# A minibinder along a β-strand of CbiG

A phenylalanine on a β-strand of the target meets the binder in two ways: its backbone pairs with a binder strand, and its ring lies against a binder helix. The target is the cobalamin biosynthesis protein CbiG from Burkholderiaceae, possibly a single domain of it, and the binder is an 82-residue miniprotein. All structures here are predicted, and every binding outcome is computed from them rather than measured.

Target sequence: MNAPAALRLAVGIGCRRGVSADAIERAVRAALGAHGFGDIAIVASIDTKRNEAGLLGFCERHRLPLHFFSADEIAHAPRTTLSRHARKHLQVDGVCEPCALLAGNAHPLIVPKTIDCDVTVAIAPARRTFASAIR

Starting design: PSMREKVMEELRKSGIPIEEEEPLEVENPKLNALFLRLNSVKDFLRAYDVIDKLLKENGKGIGSAAYEPIDGKIHAIITFQK

Backbone model:
Amino acid sequence: MNAPAALRLAVGIGCRRGVSADAIERAVRAALGAHGFGDIAIVASIDTKRNEAGLLGFCERHRLPLHFFSADEIAHAPRTTLSRHARKHLQVDGVCEPCALLAGNAHPLIVPKTIDCDVTVAIAPARRTFASAIR
Amino acid sequence: PSMREKVMEELRKSGIPIEEEEPLEVENPKLNALFLRLNSVKDFLRAYDVIDKLLKENGKGIGSAAYEPIDGKIHAIITFQK
């Protein structure tokens, strides 16, 4: 049994149709700030983005695991991480924060929702890697 | 047959090249999980669509699906309602 030596990150991404891999990378790097890109353990989004070439390309470029959640799972994400007021107003672009929290299986968010053009990014701690979820 | 058995049969019939297929246990007792080793992200998307179609025909849905590139293959986990 080996725990990660340093904090690993779960990155939740929301994006418009047709955004490029470069646009997604810029948004992720901006959200990371001083956090290391190499600390990303998993990327996540809503399952309706499974055919977005930019998202797939970004993850393939960096050999990052990618996790898709159903709208139903996102709707049932832990409510204790969102205020009642924020939940009421999360309509269209509210997927990045719950995806980060679900993928990391941890709270609270390290970086709340950031917006860079057509991409939204949120970052949570990752308690597990994709490999441990597989096995 | 269980939903998991139906899913595995549909994947076998699909012709998608699946190098390895393994049922997994997950924490949520309402969900099944299936591990797949695949040749490509394209094959993952095809597998996703096969499973999604079958589940919808049975009034059910996929919970989550994830993949990771490992050693030139795609390792995937798909969870779905029992």

That phenylalanine is target F68. In the starting design, the binder's third strand runs beside it, with G63, A65 and Y67 making backbone hydrogen bonds to target S70, F68 and L66, respectively. The binder's second helix faces target D47, R50, L56 and E60, while binder F35 and I77 touch target I134 near the C-terminus. Each trial mutates the best design so far and is compared with it.

## The paired strand and the binder's periphery

Trial 1 makes V26A in a binder loop, where the valine has no lasting contact with the target. Predicted binding is essentially unchanged. The alanine also stays clear of the target, which probably explains why trimming the side chain matters so little. The starting design remains the reference.

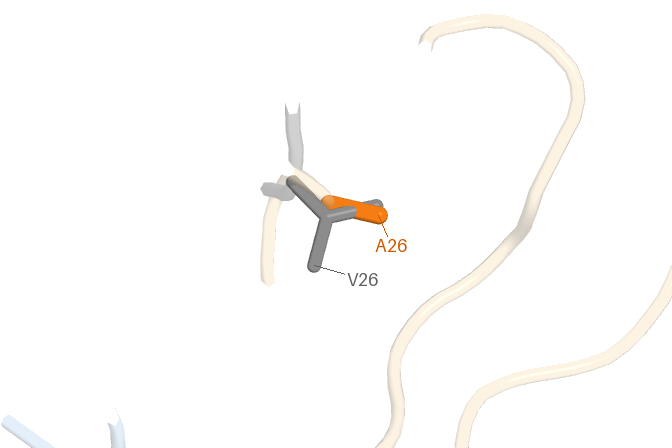
V26A, with no target residue near enough to draw; close-ups show the old side chain in gray, the new one in orange and any target residues in blue. The close-ups each come from a single predicted structure, whose polar contacts are dashed; the discussion ignores those that don't recur across predictions.

Trial 2 places Y67E in the binder's third strand. The tyrosine rests against target L56 and L66 and pairs with the backbone of L66. The mutation is predicted to impair binding severely and is dropped. The model finds no reliable placement for this variant, plausibly because a charged carboxylate is a poor substitute for an aromatic ring beside leucines.

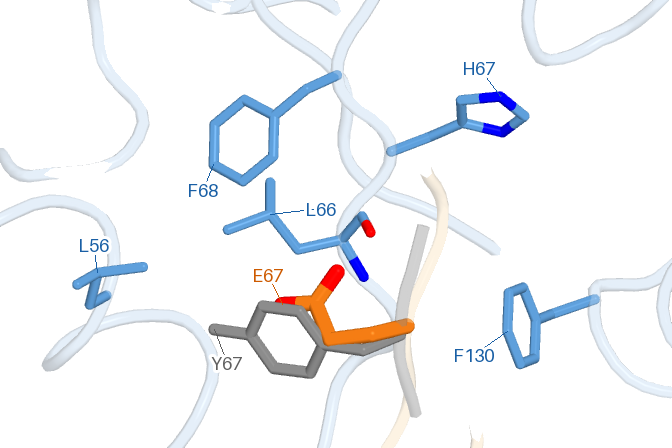
Y67E laid onto the earlier design's pose, with target L56, L66, H67, F68 and F130.

Trial 3, E68N, changes the next binder residue, a glutamate lying against target P65 and F130. By the model, the variant is far less likely to bind, so E68 stays. No dependable complex emerges. Since the glutamate's contacts involve packing rather than a salt bridge, the shorter asparagine may simply fail to reach this nonpolar surface.

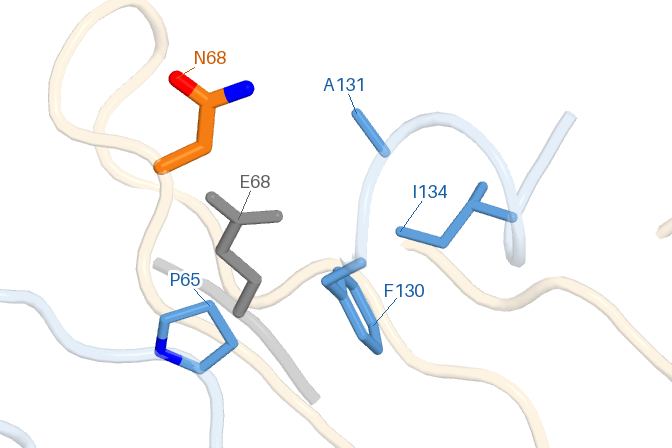
E68N superimposed on the earlier pose, beside target P65, F130, A131 and I134.

Trial 4 combines A66Y and E68I on the same face of the binder strand. A66 touches target H67 and F130, and E68 touches target P65 and F130. The pair underperforms badly in silico and is discarded. Its docking is uncertain: tyrosine could crowd a space that suits a methyl group, or isoleucine could lack the glutamate's reach, but the effects cannot be separated.

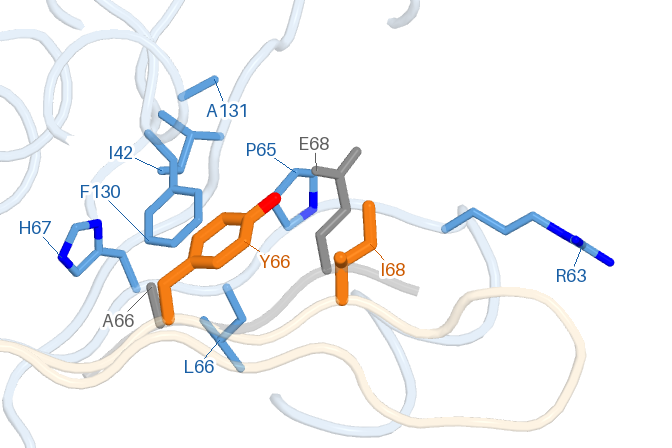
A66Y and E68I among target residues including P65, H67, F130 and A131.

Trial 5 joins F44L in the binder's second helix with G63T in its third strand. F44 leans on target F68, while the G63 backbone hydrogen-bonds to target S70. Together the mutations are predicted to impair binding greatly, and neither is kept. The model cannot place the binder with confidence. Lost aromatic packing is one possible cause, and a branched side chain in place of glycine is another.

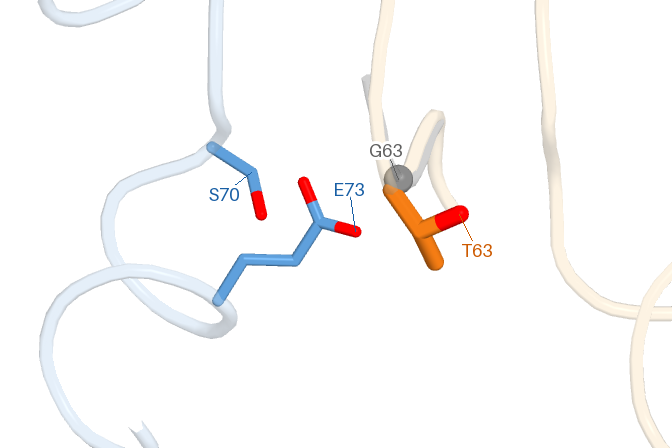
G63T, with the variant laid onto the earlier pose, near target S70 and E73.

Trial 6 makes I70V at the far end of the binder's third strand, where the isoleucine has no persistent target partner. This variant outperforms the starting design in silico and becomes the best design so far. Valine has no such partner either, so the contacts do not explain the gain.

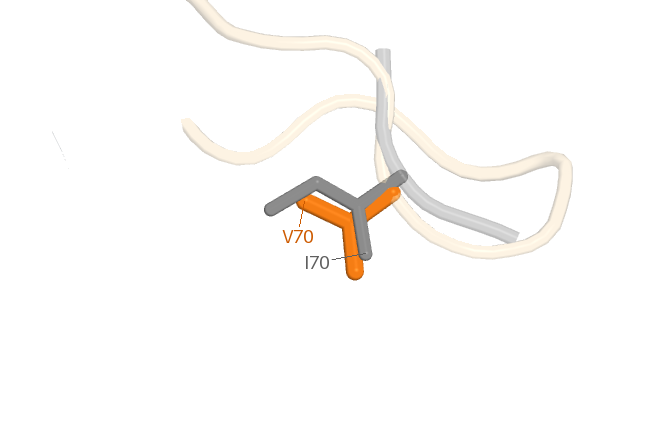
I70V, with no target residue close enough to show.

Trial 7 tests G63V, at the binder glycine whose backbone bonds to target S70. The model rates it about as likely to bind as the best design so far, and glycine is retained. Valine preserves the backbone bonds and adds a contact with target E73. Tolerance of a branched residue here suggests that F44L is the larger problem in trial 5, although that mutation is not tested alone.

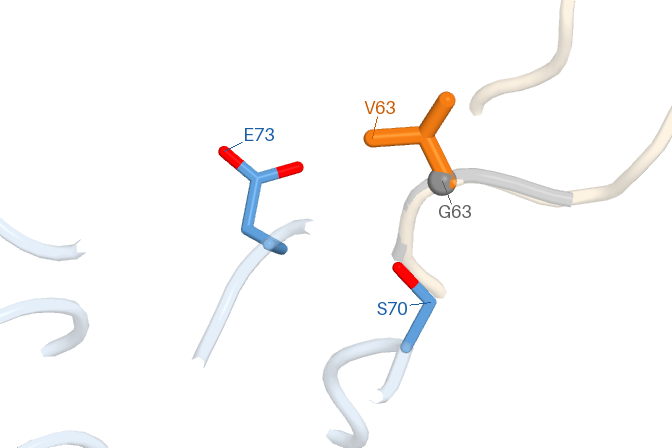
G63V beside target S70 and E73.

## The target's charged loop and the strand's surroundings

Trial 8 introduces D49I in the binder's second helix, where the aspartate forms a salt bridge with target R50. The change is predicted to impair binding sharply and is not adopted. Isoleucine finds no steady partner on the target, and binder F44 also loses its contact with target F68. The salt bridge may therefore help seat the helix as a whole.

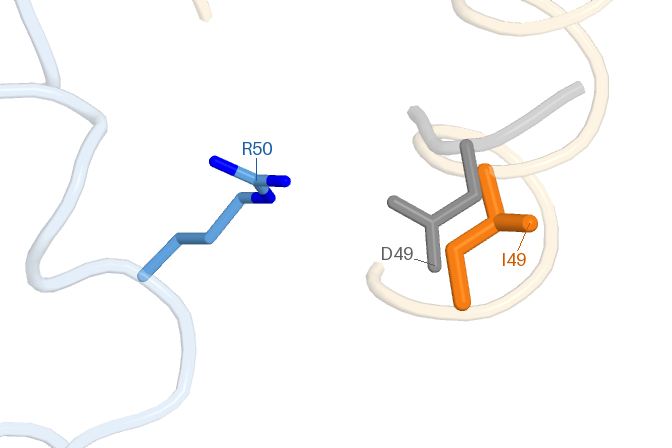
D49I and target R50.

Trial 9 replaces the same salt-bridging aspartate through D49H. The variant is less likely to bind, by the model, though the setback is smaller than with isoleucine. Histidine does not hold on to target R50, but the binder's F44 contact survives. Both results suggest that this position needs a negative charge opposite the arginine, and D49 stays.

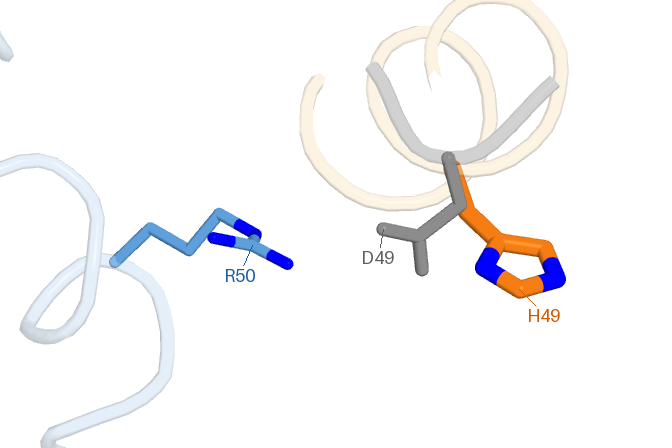
D49H and target R50.

Trial 10 makes I62Q in the binder loop before the third strand, where isoleucine only grazes target S70. The variant performs about the same in silico and is not carried forward. Glutamine's contact is just as faint, and binder G63 loses its hydrogen bonds to target S70. This end of the strand pairing seems able to loosen at little cost.

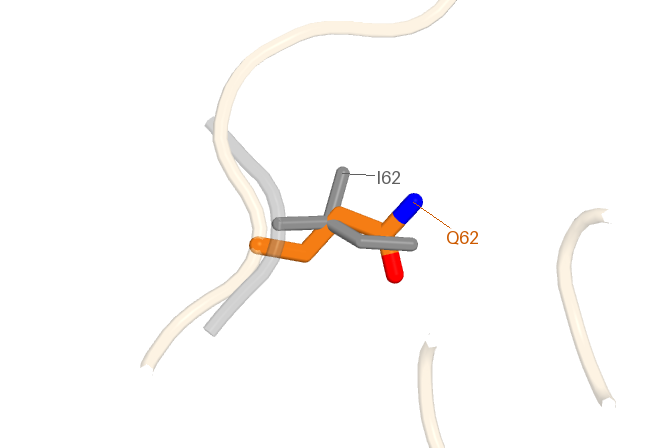
I62Q, with no target residue within drawing distance.

Trial 11, E68D, revisits the binder glutamate that lies on target P65 and F130. Removing one methylene is predicted to impair binding heavily, so the mutation is rejected. The variant has no well-defined position on the target. Because aspartate keeps the negative charge yet fares like asparagine, side-chain length is the likelier requirement.

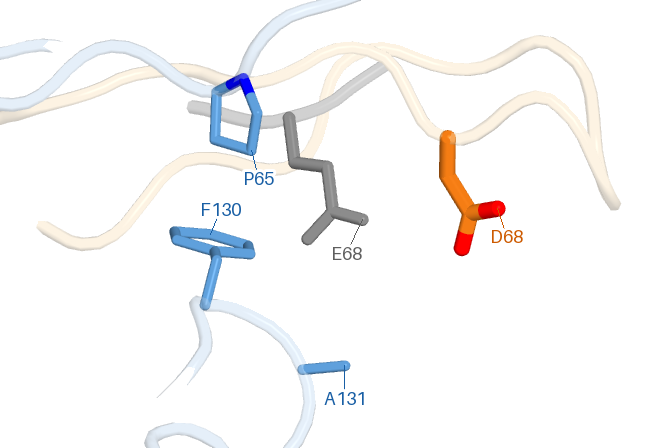
E68D overlaid on the earlier pose, with target P65, F130 and A131.

Trial 12 puts Y48D in the binder's second helix. The tyrosine hydrogen-bonds to target D47 and rests against target R50. By the model, this variant is much less likely to bind, and Y48 remains. The predicted complex is unreliable, but aspartate presumably gives up the ring's packing surface while bringing a negative charge near target D47.

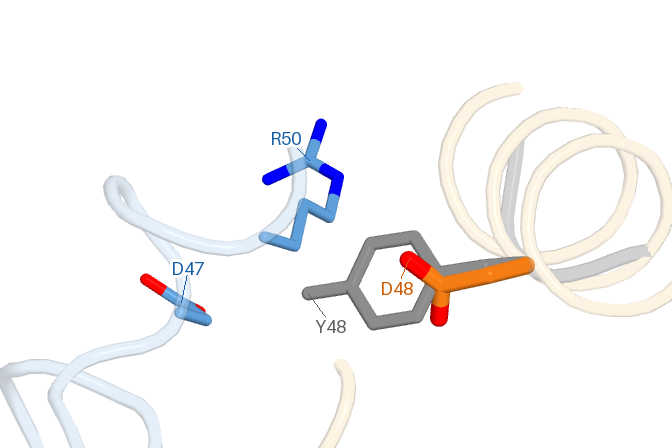
Y48D set onto the earlier pose, facing target D47 and R50.

Trial 13 pairs E27D, at a binder loop position without stable target contacts, with Y48Q, at the tyrosine that engages target D47 and R50. The combination underperforms by a wide margin in silico and is set aside. D27 stays off the target, and Q48 merely brushes R50. Binder L45 and D49 lose their hold on target R50, and binder S64 no longer lies against target F69. Instead, binder D52 forms a salt bridge with R50, and binder V41 gains a contact with target E60. This pattern suggests that the helix shifts without its tyrosine, though a contribution from E27D cannot be excluded.

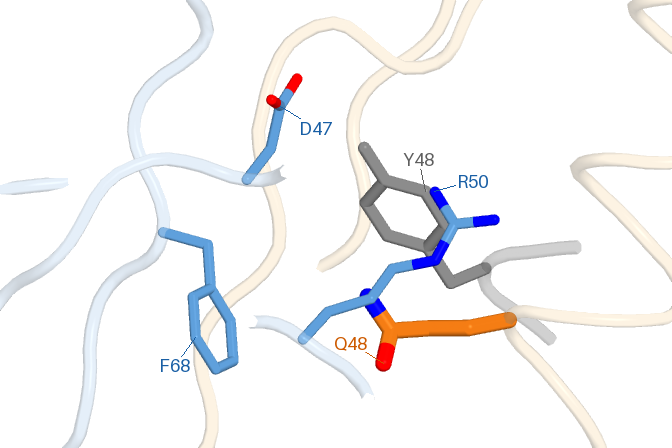
Y48Q with target D47, R50 and F68.

Trial 14 makes E27K alone, reversing the charge of that same outlying binder glutamate. The model sees no appreciable change in the likelihood of binding, and E27 is kept. Lysine forms no lasting target contact either. The position appears permissive, which points further toward Y48Q as the cause in trial 13.

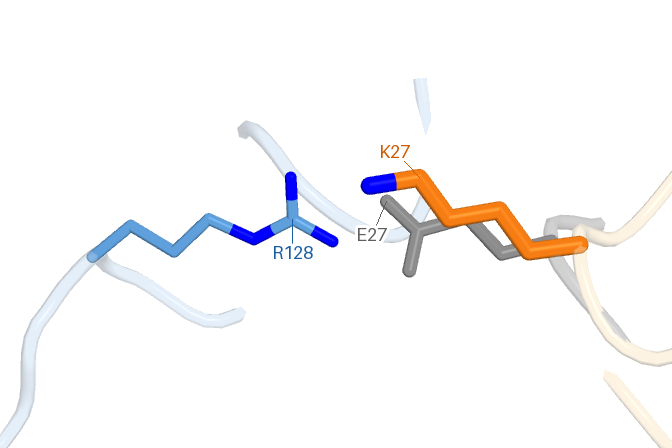
E27K with target R128.

## The target's C-terminal segment and the helix contacts

Trial 15 introduces I78F and T79L in the binder's fourth strand, where neither original residue consistently touches the target. The pair is predicted to improve binding, and both mutations join I70V in the best design so far. Neither new side chain makes a steady target contact in this variant. Larger nonpolar residues might firm up the binder's fold, but the contacts offer no explanation, and neither mutation can be credited alone.

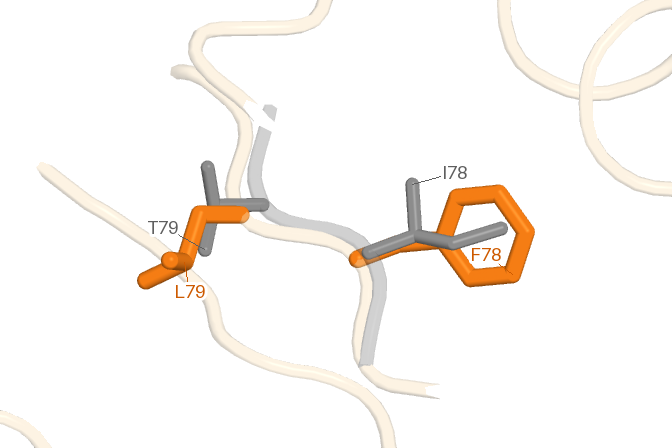
I78F and T79L, with no target residue near enough to include.

Trial 16 combines Y48E in the binder helix with I77W in the fourth strand. Y48 contacts target D47 and R50, while I77 sits against target F130 and I134. The result is far less likely to bind, by the model, and both mutations are dropped. No trustworthy arrangement of the complex is found. Glutamate could be repelled by target D47, in line with the other replacements of Y48, and tryptophan might also be too bulky for its site.

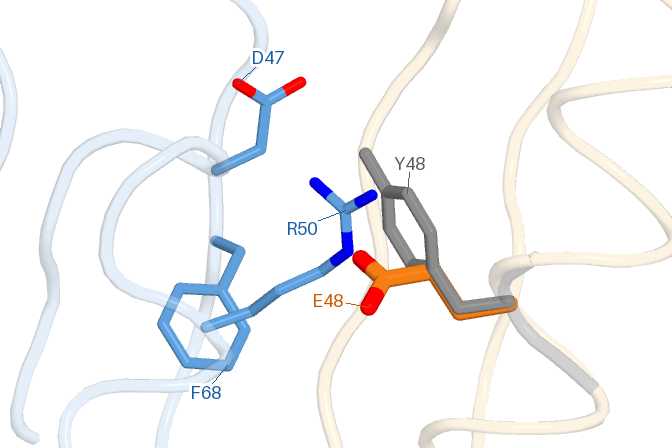
Y48E, with the variant placed on the earlier pose, near target D47, R50 and F68.

Trial 17 tests E68R at the binder strand position that meets target P65 and F130. In silico, it outperforms the best design so far and takes its place. Arginine keeps the P65 contact, lies along target A131 and I134 in place of F130, and hydrogen-bonds to the backbone of target I134 and R135. Target R135 also gains salt bridges with binder E20 and E22 and a contact with binder F35, while binder Y67 slips off target L56. A long side chain tipped with hydrogen-bond donors probably helps draw the target's C-terminus onto the binder's sheet. A need for reach also fits the poor showing of the shorter residues here.

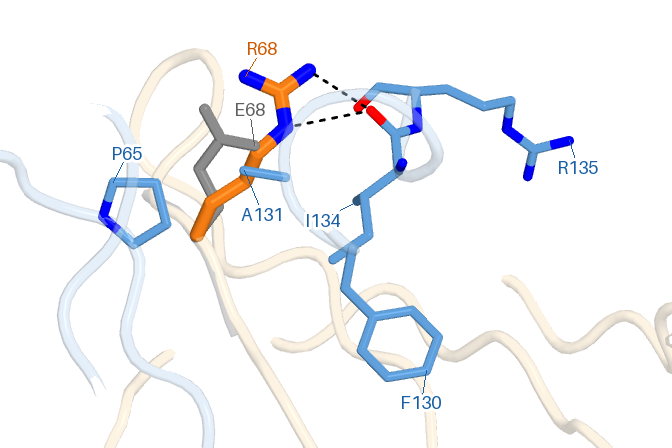
E68R with target P65, F130, A131, I134 and R135.

Trial 18 makes F44Y, adding a hydroxyl to the binder ring that rests on target F68. The mutation is predicted to impair binding strongly, so phenylalanine stays. Tyrosine keeps only a glancing contact with F68. Its hydroxyl may be hard to accommodate without a hydrogen-bond partner, pushing the ring out of position.

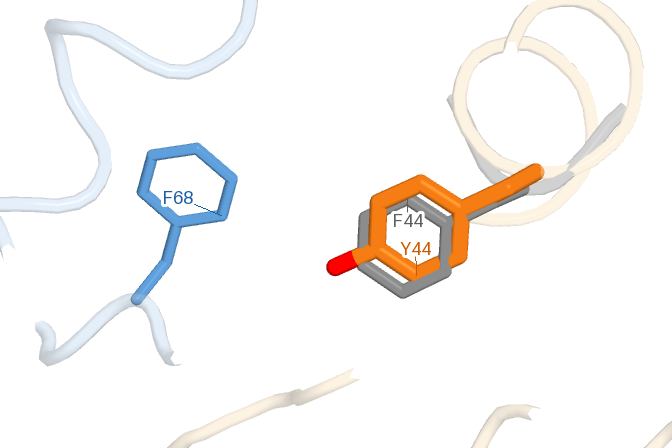
F44Y beside target F68.

## The interface as a whole

The best design overall comes from trial 17 and carries E68R, I70V, I78F and T79L. By the model, it is far more likely to bind than the starting design, and its interface is predicted with confidence. In this complex, binder L79 touches target F130, and binder H75 lies against target I134 while hydrogen-bonding to the backbone of target R135.

Final design: PSMREKVMEELRKSGIPIEEEEPLEVENPKLNALFLRLNSVKDFLRAYDVIDKLLKENGKGIGSAAYRPVDGKIHAIFLFQK

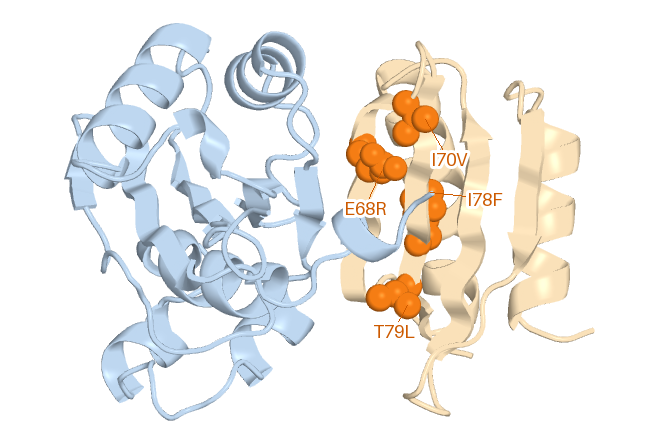
The whole final complex, with the target in pale blue, the binder in pale orange and the side chains that differ from the start as orange spheres.

The predictions favor a binder strand that pairs with the backbone of target L66 and F68, with tyrosine at binder position 67 against the target's leucine surface. Binder position 68 calls for a long side chain, and arginine, which reaches the target's C-terminal backbone, does best of those tried. Binder E20 and E22 complement it by meeting target R135. On the binder helix, the model prefers phenylalanine at 44 against target F68, tyrosine at 48 against target D47 and R50, and aspartate at 49 opposite R50. Binder V70 and the F78 and L79 pair are also favored, for reasons that remain unclear.

The predictions argue against shortening binder residue 68, placing an acid at 48 or 67, removing the charge at 49, or adding a hydroxyl to the ring at 44. Bulky aromatics at binder positions 66 and 77 are suspect, although each is tested only alongside another mutation. Binder positions 26, 27, 62 and 63 accept the single mutations tried with little change in predicted binding.